Mutational analysis of a minibinder against UPF0235 protein A2Y55_01805

Target, UPF0235 protein A2Y55_01805 from Actinomycetota: MKRPRTSLRLRVVPGAKRSGIVGRYGDAWKIRVVAAPEAGRANEAVLDVLAQTLDLPRRSLELTAGKASRDKVVALEGMTGEVADTMLAAAAESDR

Starting binder, 69 residues: MDEIIAVFRRLSRSDLRILYRFYRRRRAYYYRRRRRKKNGGGGAEEAAAAIARIDALLAFLLELIRERA

The site lay mainly along the target's C-terminal helix, where Val83, Thr86, Met87 and Ala90 formed a largely nonpolar strip between Glu82 at one end and Glu93 and Ser94 at the other. The binder's second helix covered this strip with Asp15, Leu19, Phe22 and Arg26, while its Arg21 and Arg25 paired with Asp55 in a target loop. Binder Val7, Arg10 and Leu11 gathered around target Glu82, and binder Arg53, in the third helix, paired with target Glu93.

All structures and outcomes were model predictions, and experiments might show otherwise. Each trial was made from, and compared with, the best design up to that point, termed the template.

Trial 1. The predicted affinity class for p.Leu19Gln was severely compromised. Binder Leu19, in the second helix, had rested against target Val83, Thr86 and Met87, and the glutamine variant could not be placed reliably. A polar amide was probably costly to bury against this strip, and leucine was kept.

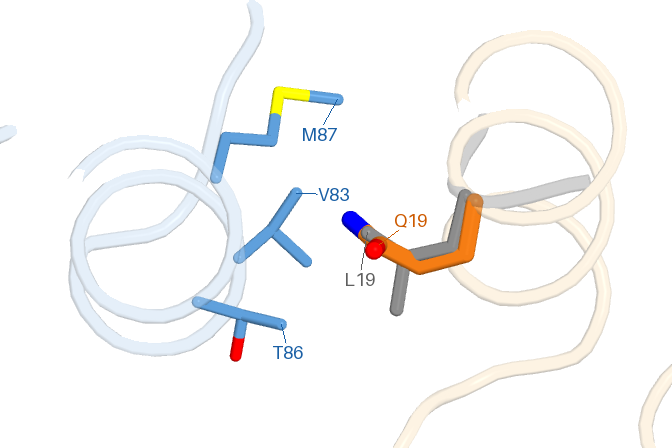
Binder p.Leu19Gln laid onto the template's pose, with the old side chain gray, the new one orange, and target Val83, Thr86 and Met87 blue. The close-ups each come from a single predicted structure, whose polar contacts are dashed; the description keeps to bonds found in a majority of the models.

Trial 2. For the p.Arg25Asn variant, the computed strength of binding persisted. The shorter, neutral side chain gave up the second helix's salt bridge from this position to target Asp55, and binder Val7 lost its contact with target Glu82. The bridge therefore appeared dispensable, but the template was not replaced.

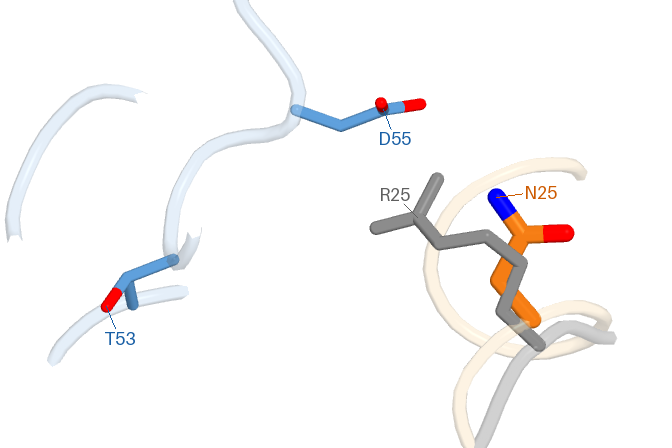
Binder p.Arg25Asn with target Thr53 and Asp55.

Trial 3. With p.Arg10Asn included, the binder was expected to underperform the template. Binder Arg10, in the first helix, had formed a salt bridge with target Glu82, and the variant had no well-defined binding mode. Asparagine presumably lacked the charge and reach for that pairing, and arginine stayed.

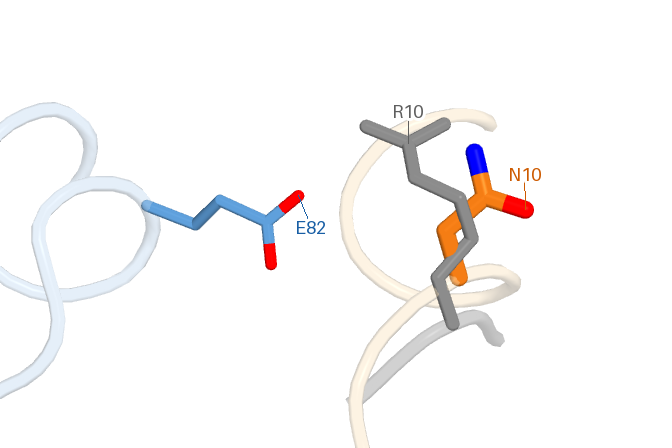
Binder p.Arg10Asn with target Glu82.

Trial 4. Modelled affinity for p.Arg10Tyr with p.Tyr23Met was severely compromised. Binder Arg10 had paired with target Glu82, whereas Tyr23, in the second helix, had only grazed target Thr86 and Ala90. The variant's placement was uncertain, and it was discarded. Losing the salt bridge plausibly contributed, as in trial 3, but the two effects could not be separated.

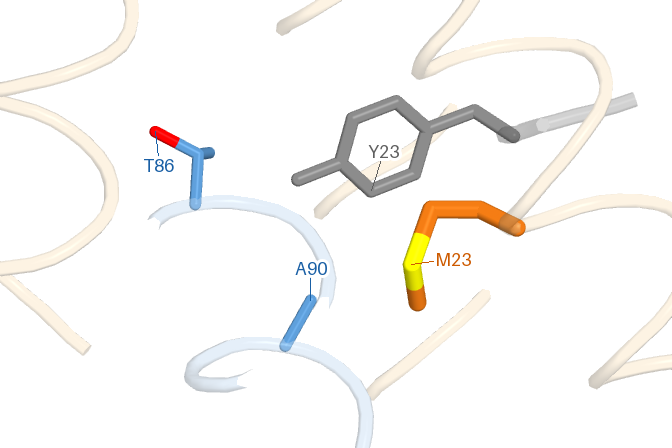
Binder p.Tyr23Met with target Thr86 and Ala90.

Trial 5. For the variant combining p.Leu19Met and p.Arg26Asn, predicted binding strength shrank. The pair altered the leucine on the nonpolar strip and removed a second-helix arginine that had hydrogen-bonded to target Ser94 and the backbone of Ala90. No dependable complex emerged, so neither mutation could be singled out, and both were dropped.

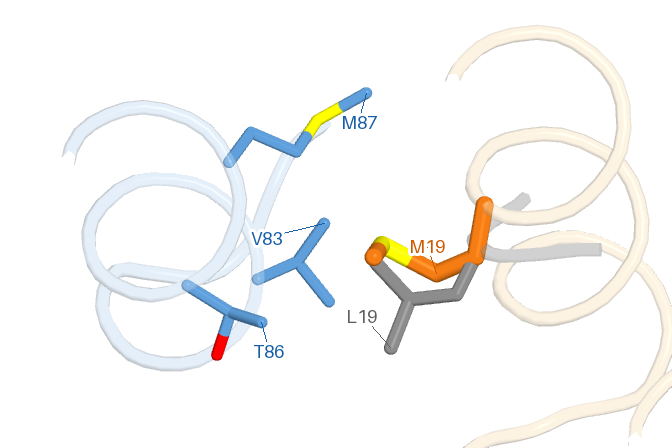
Binder p.Leu19Met with target Val83, Thr86 and Met87.

Trial 6. A binder carrying p.Leu19Ala was predicted to fall far short of the template. It found no convincing position on the target. Although nonpolar, alanine's methyl group was probably too small to cover target Val83, Thr86 and Met87 as leucine had, and the template stood.

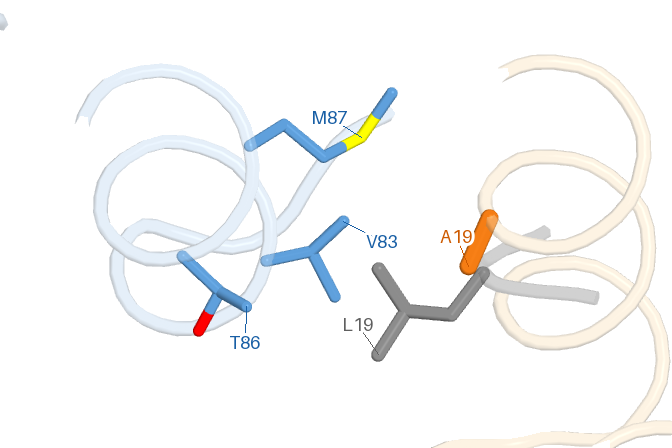
Binder p.Leu19Ala with target Val83, Thr86 and Met87.

Trial 7. The predicted affinity class for p.Ile18Met was improved. Binder Ile18, in the second helix, had lightly touched target Gly78, Met79, Val83 and Met87. Methionine brushed the same residues except Val83, and binder Arg26 lost its hydrogen bond to the backbone of target Ala90. A flexible, unbranched chain may have fitted better beside the target's methionines, although the contacts did not explain the gain. The mutation entered the template.

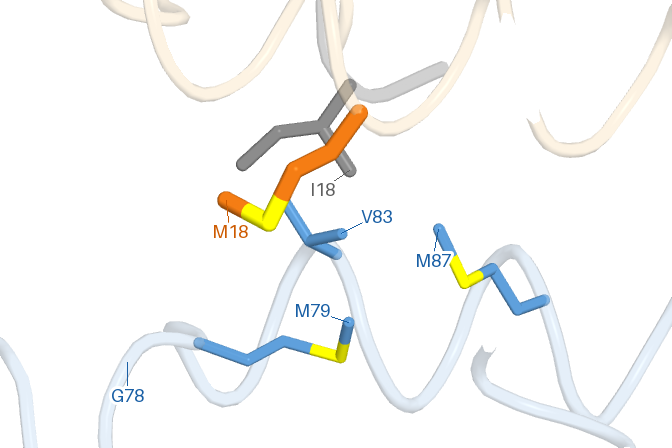
Binder p.Ile18Met with target Gly78, Met79, Val83 and Met87.

Trial 8. For p.Leu19Phe together with p.Arg33Glu, computed binding weakened. Phenylalanine still met target Val83, Thr86 and Met87, while binder position 33, late in the second helix, lost its faint contact with target Ser94. Either the bulky ring or the charge reversal could have been responsible, and neither was retained.

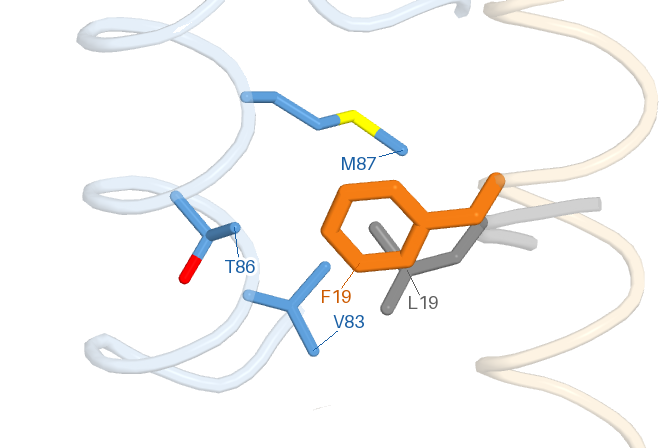
Binder p.Leu19Phe with target Val83, Thr86 and Met87.

Trial 9. With p.Leu19Ala introduced alongside Met18, the binder was expected to underperform the template by a wide margin. As in trial 6, its orientation was unresolved. The neighbouring methionine apparently could not make up for leucine's coverage of target Val83, Thr86 and Met87, so leucine remained.

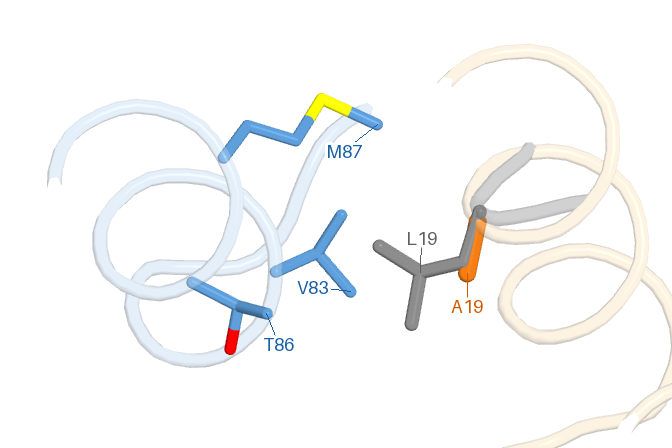
Binder p.Leu19Ala laid onto the template's pose, with target Val83, Thr86 and Met87.

Trial 10. Modelled affinity for p.Leu19Glu was greatly compromised. The variant could not be positioned with confidence and was set aside. Taking leucine's place against target Val83, Thr86 and Met87 would probably have stripped water from the carboxylate without offering it a positive partner.

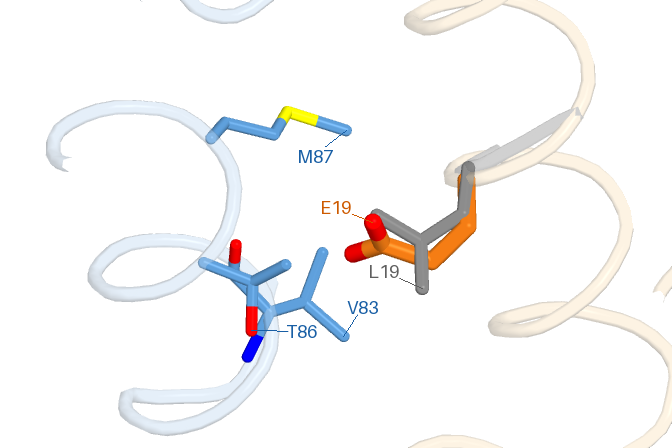
Binder p.Leu19Glu superposed on the template's pose, with target Val83, Thr86 and Met87.

Trial 11. For the variant combining p.Arg26His and p.Tyr29Lys, predicted binding strength grew. Binder His26 lay against target Ala90, as arginine had, but hydrogen-bonded to that residue's backbone instead of to Ser94. Binder position 29, a turn along the same helix, made no lasting contact before or after, while binder Arg33 gained a hydrogen bond to the backbone of target Ser94. This end of the helix may have seated better, although neither mutation could be credited alone. Both were carried forward.

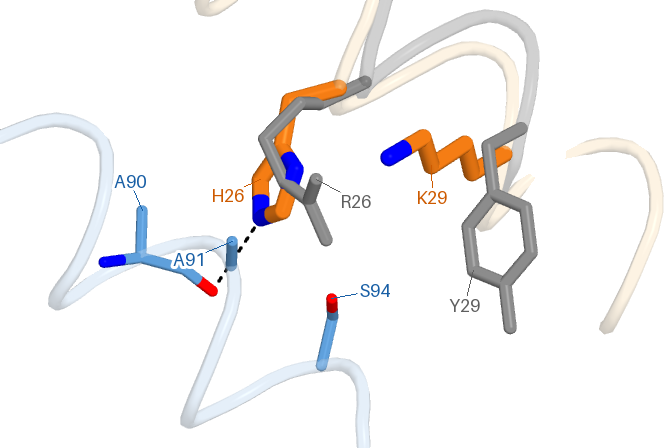
Binder p.Arg26His and p.Tyr29Lys with target Ala90, Ala91 and Ser94.

Trial 12. A binder bearing p.Leu19Arg was predicted to trail far behind the template. No trustworthy bound arrangement was found, and the mutation was rejected. Together with trial 10, this suggested that target Val83, Thr86 and Met87 accepted neither charge in place of leucine.

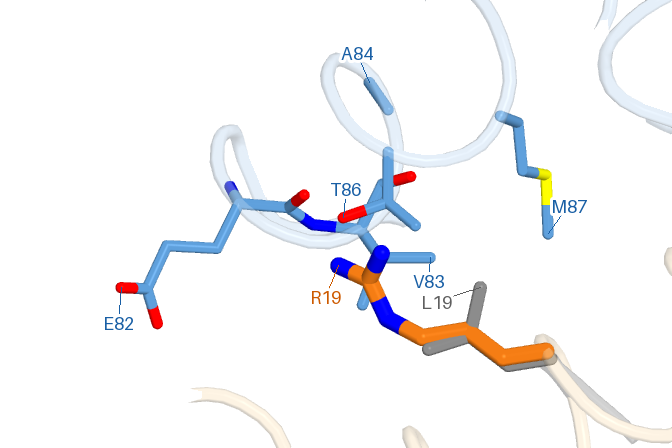
Binder p.Leu19Arg laid onto the template's pose, with target Glu82, Val83, Ala84, Thr86 and Met87.

Trial 13. The predicted affinity class for p.Tyr30Val was essentially unaltered. Binder Tyr30, in the second helix, had leaned on target Ser94, which the smaller valine scarcely reached. Contact between the ring and this small polar residue seemed to add little, and the template was left as it was.

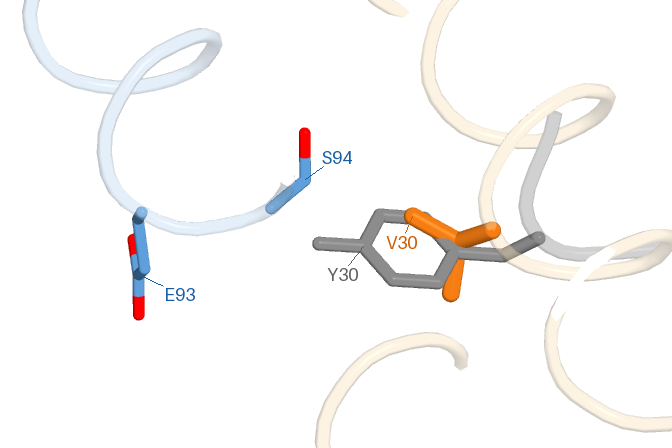
Binder p.Tyr30Val with target Glu93 and Ser94.

Trial 14. For the p.Asp15Gln variant, computed binding strength shrank sharply. Glutamine preserved the contact with target Val83 and added a hydrogen bond to target Thr80, so the contacts did not account for the loss. Binder Asp15 lay near the start of the second helix, where a negative charge often stabilizes helical structure, and may have served that role. Aspartate was kept.

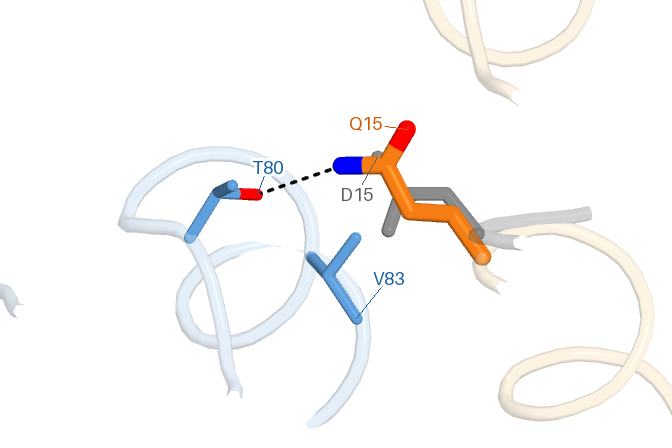
Binder p.Asp15Gln with target Thr80 and Val83.

Trial 15. With p.Phe60Val included, the binder was expected to outbind the template. Neither side chain at this third-helix position made sustained contact with the target. The benefit was therefore presumably indirect, perhaps arising from how the binder's own helices fitted together. Val60 joined the template.

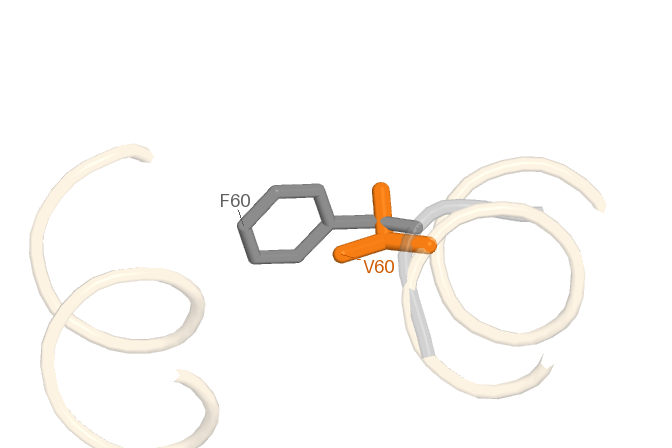
Binder p.Phe60Val, with no target residue near enough to be drawn.

Trial 16. Modelled affinity for p.Leu19Phe alone was severely compromised. The ring maintained contact with target Val83, Thr86 and Met87, but binder Leu11 parted from target Val83. Binder His26 exchanged its packing and backbone hydrogen bond at target Ala90 for a hydrogen bond to Ser94, and binder Phe22 gained contact with target Ala91. The extra bulk seemed to have shifted the binder along the site, and leucine was retained.

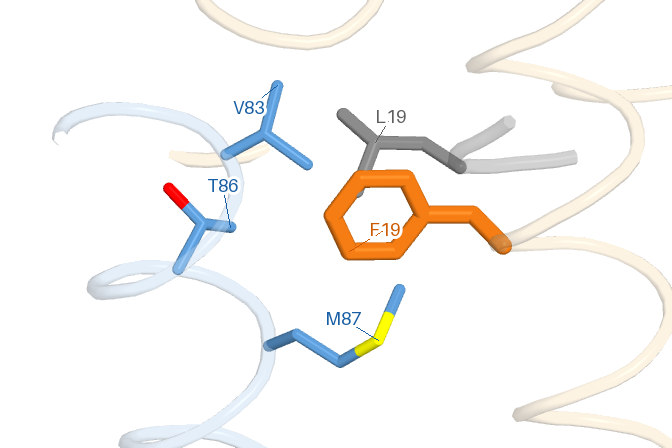
Binder p.Leu19Phe with target Val83, Thr86 and Met87.

Trial 17. For p.Arg25Asn on the updated template, predicted binding strength held steady. Binder Arg25 had both lain against target Asp55 and formed a salt bridge with it, and asparagine did neither. As in trial 2, the pairing seemed to be worth little, perhaps because water competed for both charges. The template kept arginine.

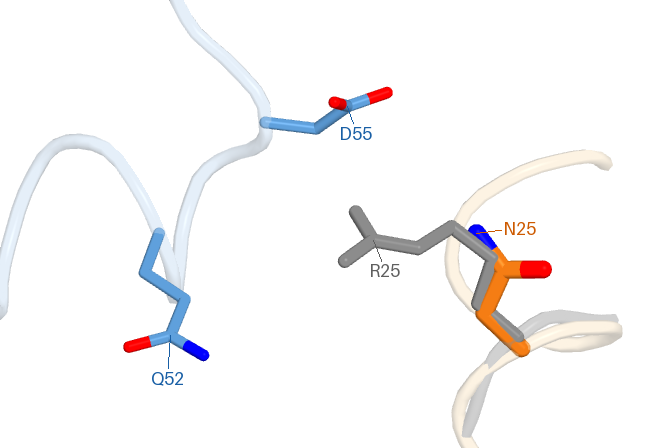
Binder p.Arg25Asn with target Gln52 and Asp55.

Trial 18. A binder carrying p.Tyr23Phe was expected to track the template closely. Without its hydroxyl, this second-helix ring settled against target Thr86 and Ala90, which tyrosine had only skimmed. The hydroxyl thus appeared unnecessary, but the closer contact brought no clear advantage, and the mutation was not adopted.

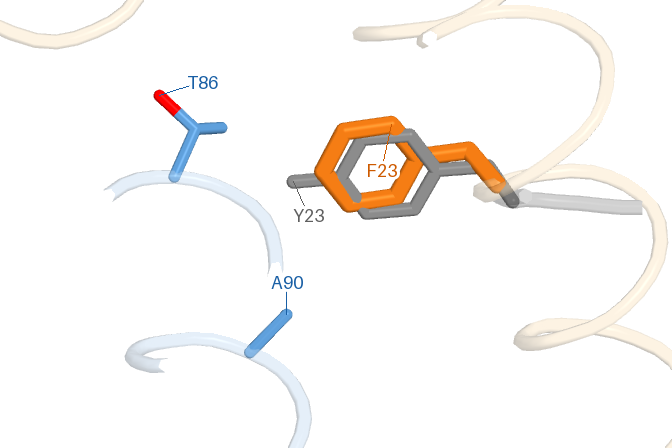
Binder p.Tyr23Phe with target Thr86 and Ala90.

Trial 19. The predicted affinity class for p.His26Val was improved. Valine gave up histidine's packing and backbone hydrogen bond at target Ala90 and only just reached target Ser94. Elsewhere, binder Met18 closed against target Met87, and binder Lys29 against target Ser94. The smaller side chain may have let the second helix sit more snugly, and the mutation was kept.

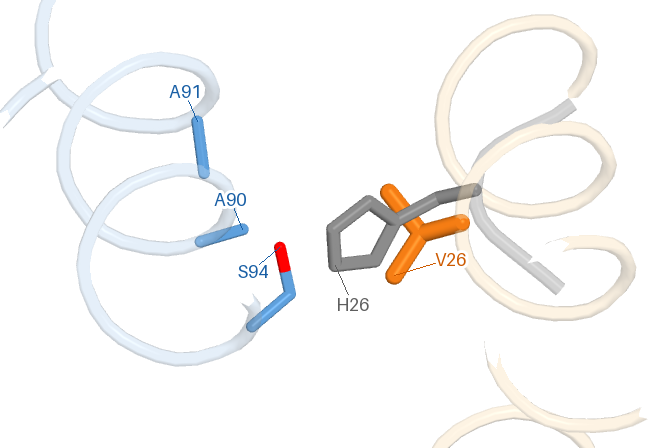
Binder p.His26Val with target Ala90, Ala91 and Ser94.

The best design overall differed from the start by p.Ile18Met, p.Arg26Val, p.Tyr29Lys and p.Phe60Val. It was predicted to bind far better than the starting binder, through a confidently modelled interface.

Final binder: MDEIIAVFRRLSRSDLRMLYRFYRRVRAKYYRRRRRKKNGGGGAEEAAAAIARIDALLAVLLELIRERA

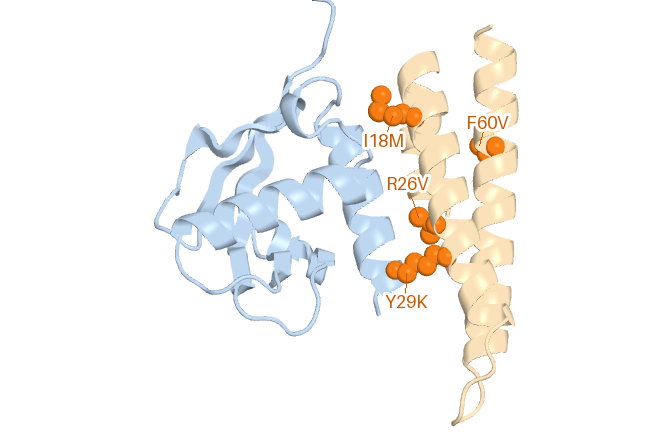
The final complex, with the target pale blue, the binder pale orange and side chains that differ from the start as orange spheres.

Against this target, the predictions favored a helix fitted closely to the nonpolar strip, with leucine at binder position 19 on target Val83, Thr86 and Met87. Around it, they favored a flexible Met18 beside target Met79 and Met87, a positively charged Arg10 opposite target Glu82, and the short, acidic Asp15 by target Val83. Binder Phe22 covered target Met87 and Ala90, and binder Val7 and Leu11 lay against target Glu82, but none of these was varied.

Compact valine was preferred to histidine at binder position 26 and, away from the interface, to phenylalanine at position 60. Binder Lys29 ultimately hydrogen-bonded to target Ser94 and formed a salt bridge with target Asp95, although it was never tested alone. Binder positions 23, 25 and 30 tolerated the single mutations tried. The predictions argued against small, polar, charged or aromatic replacements for Leu19, against removing the charge of Arg10, and against glutamine at position 15, despite its extra hydrogen bond.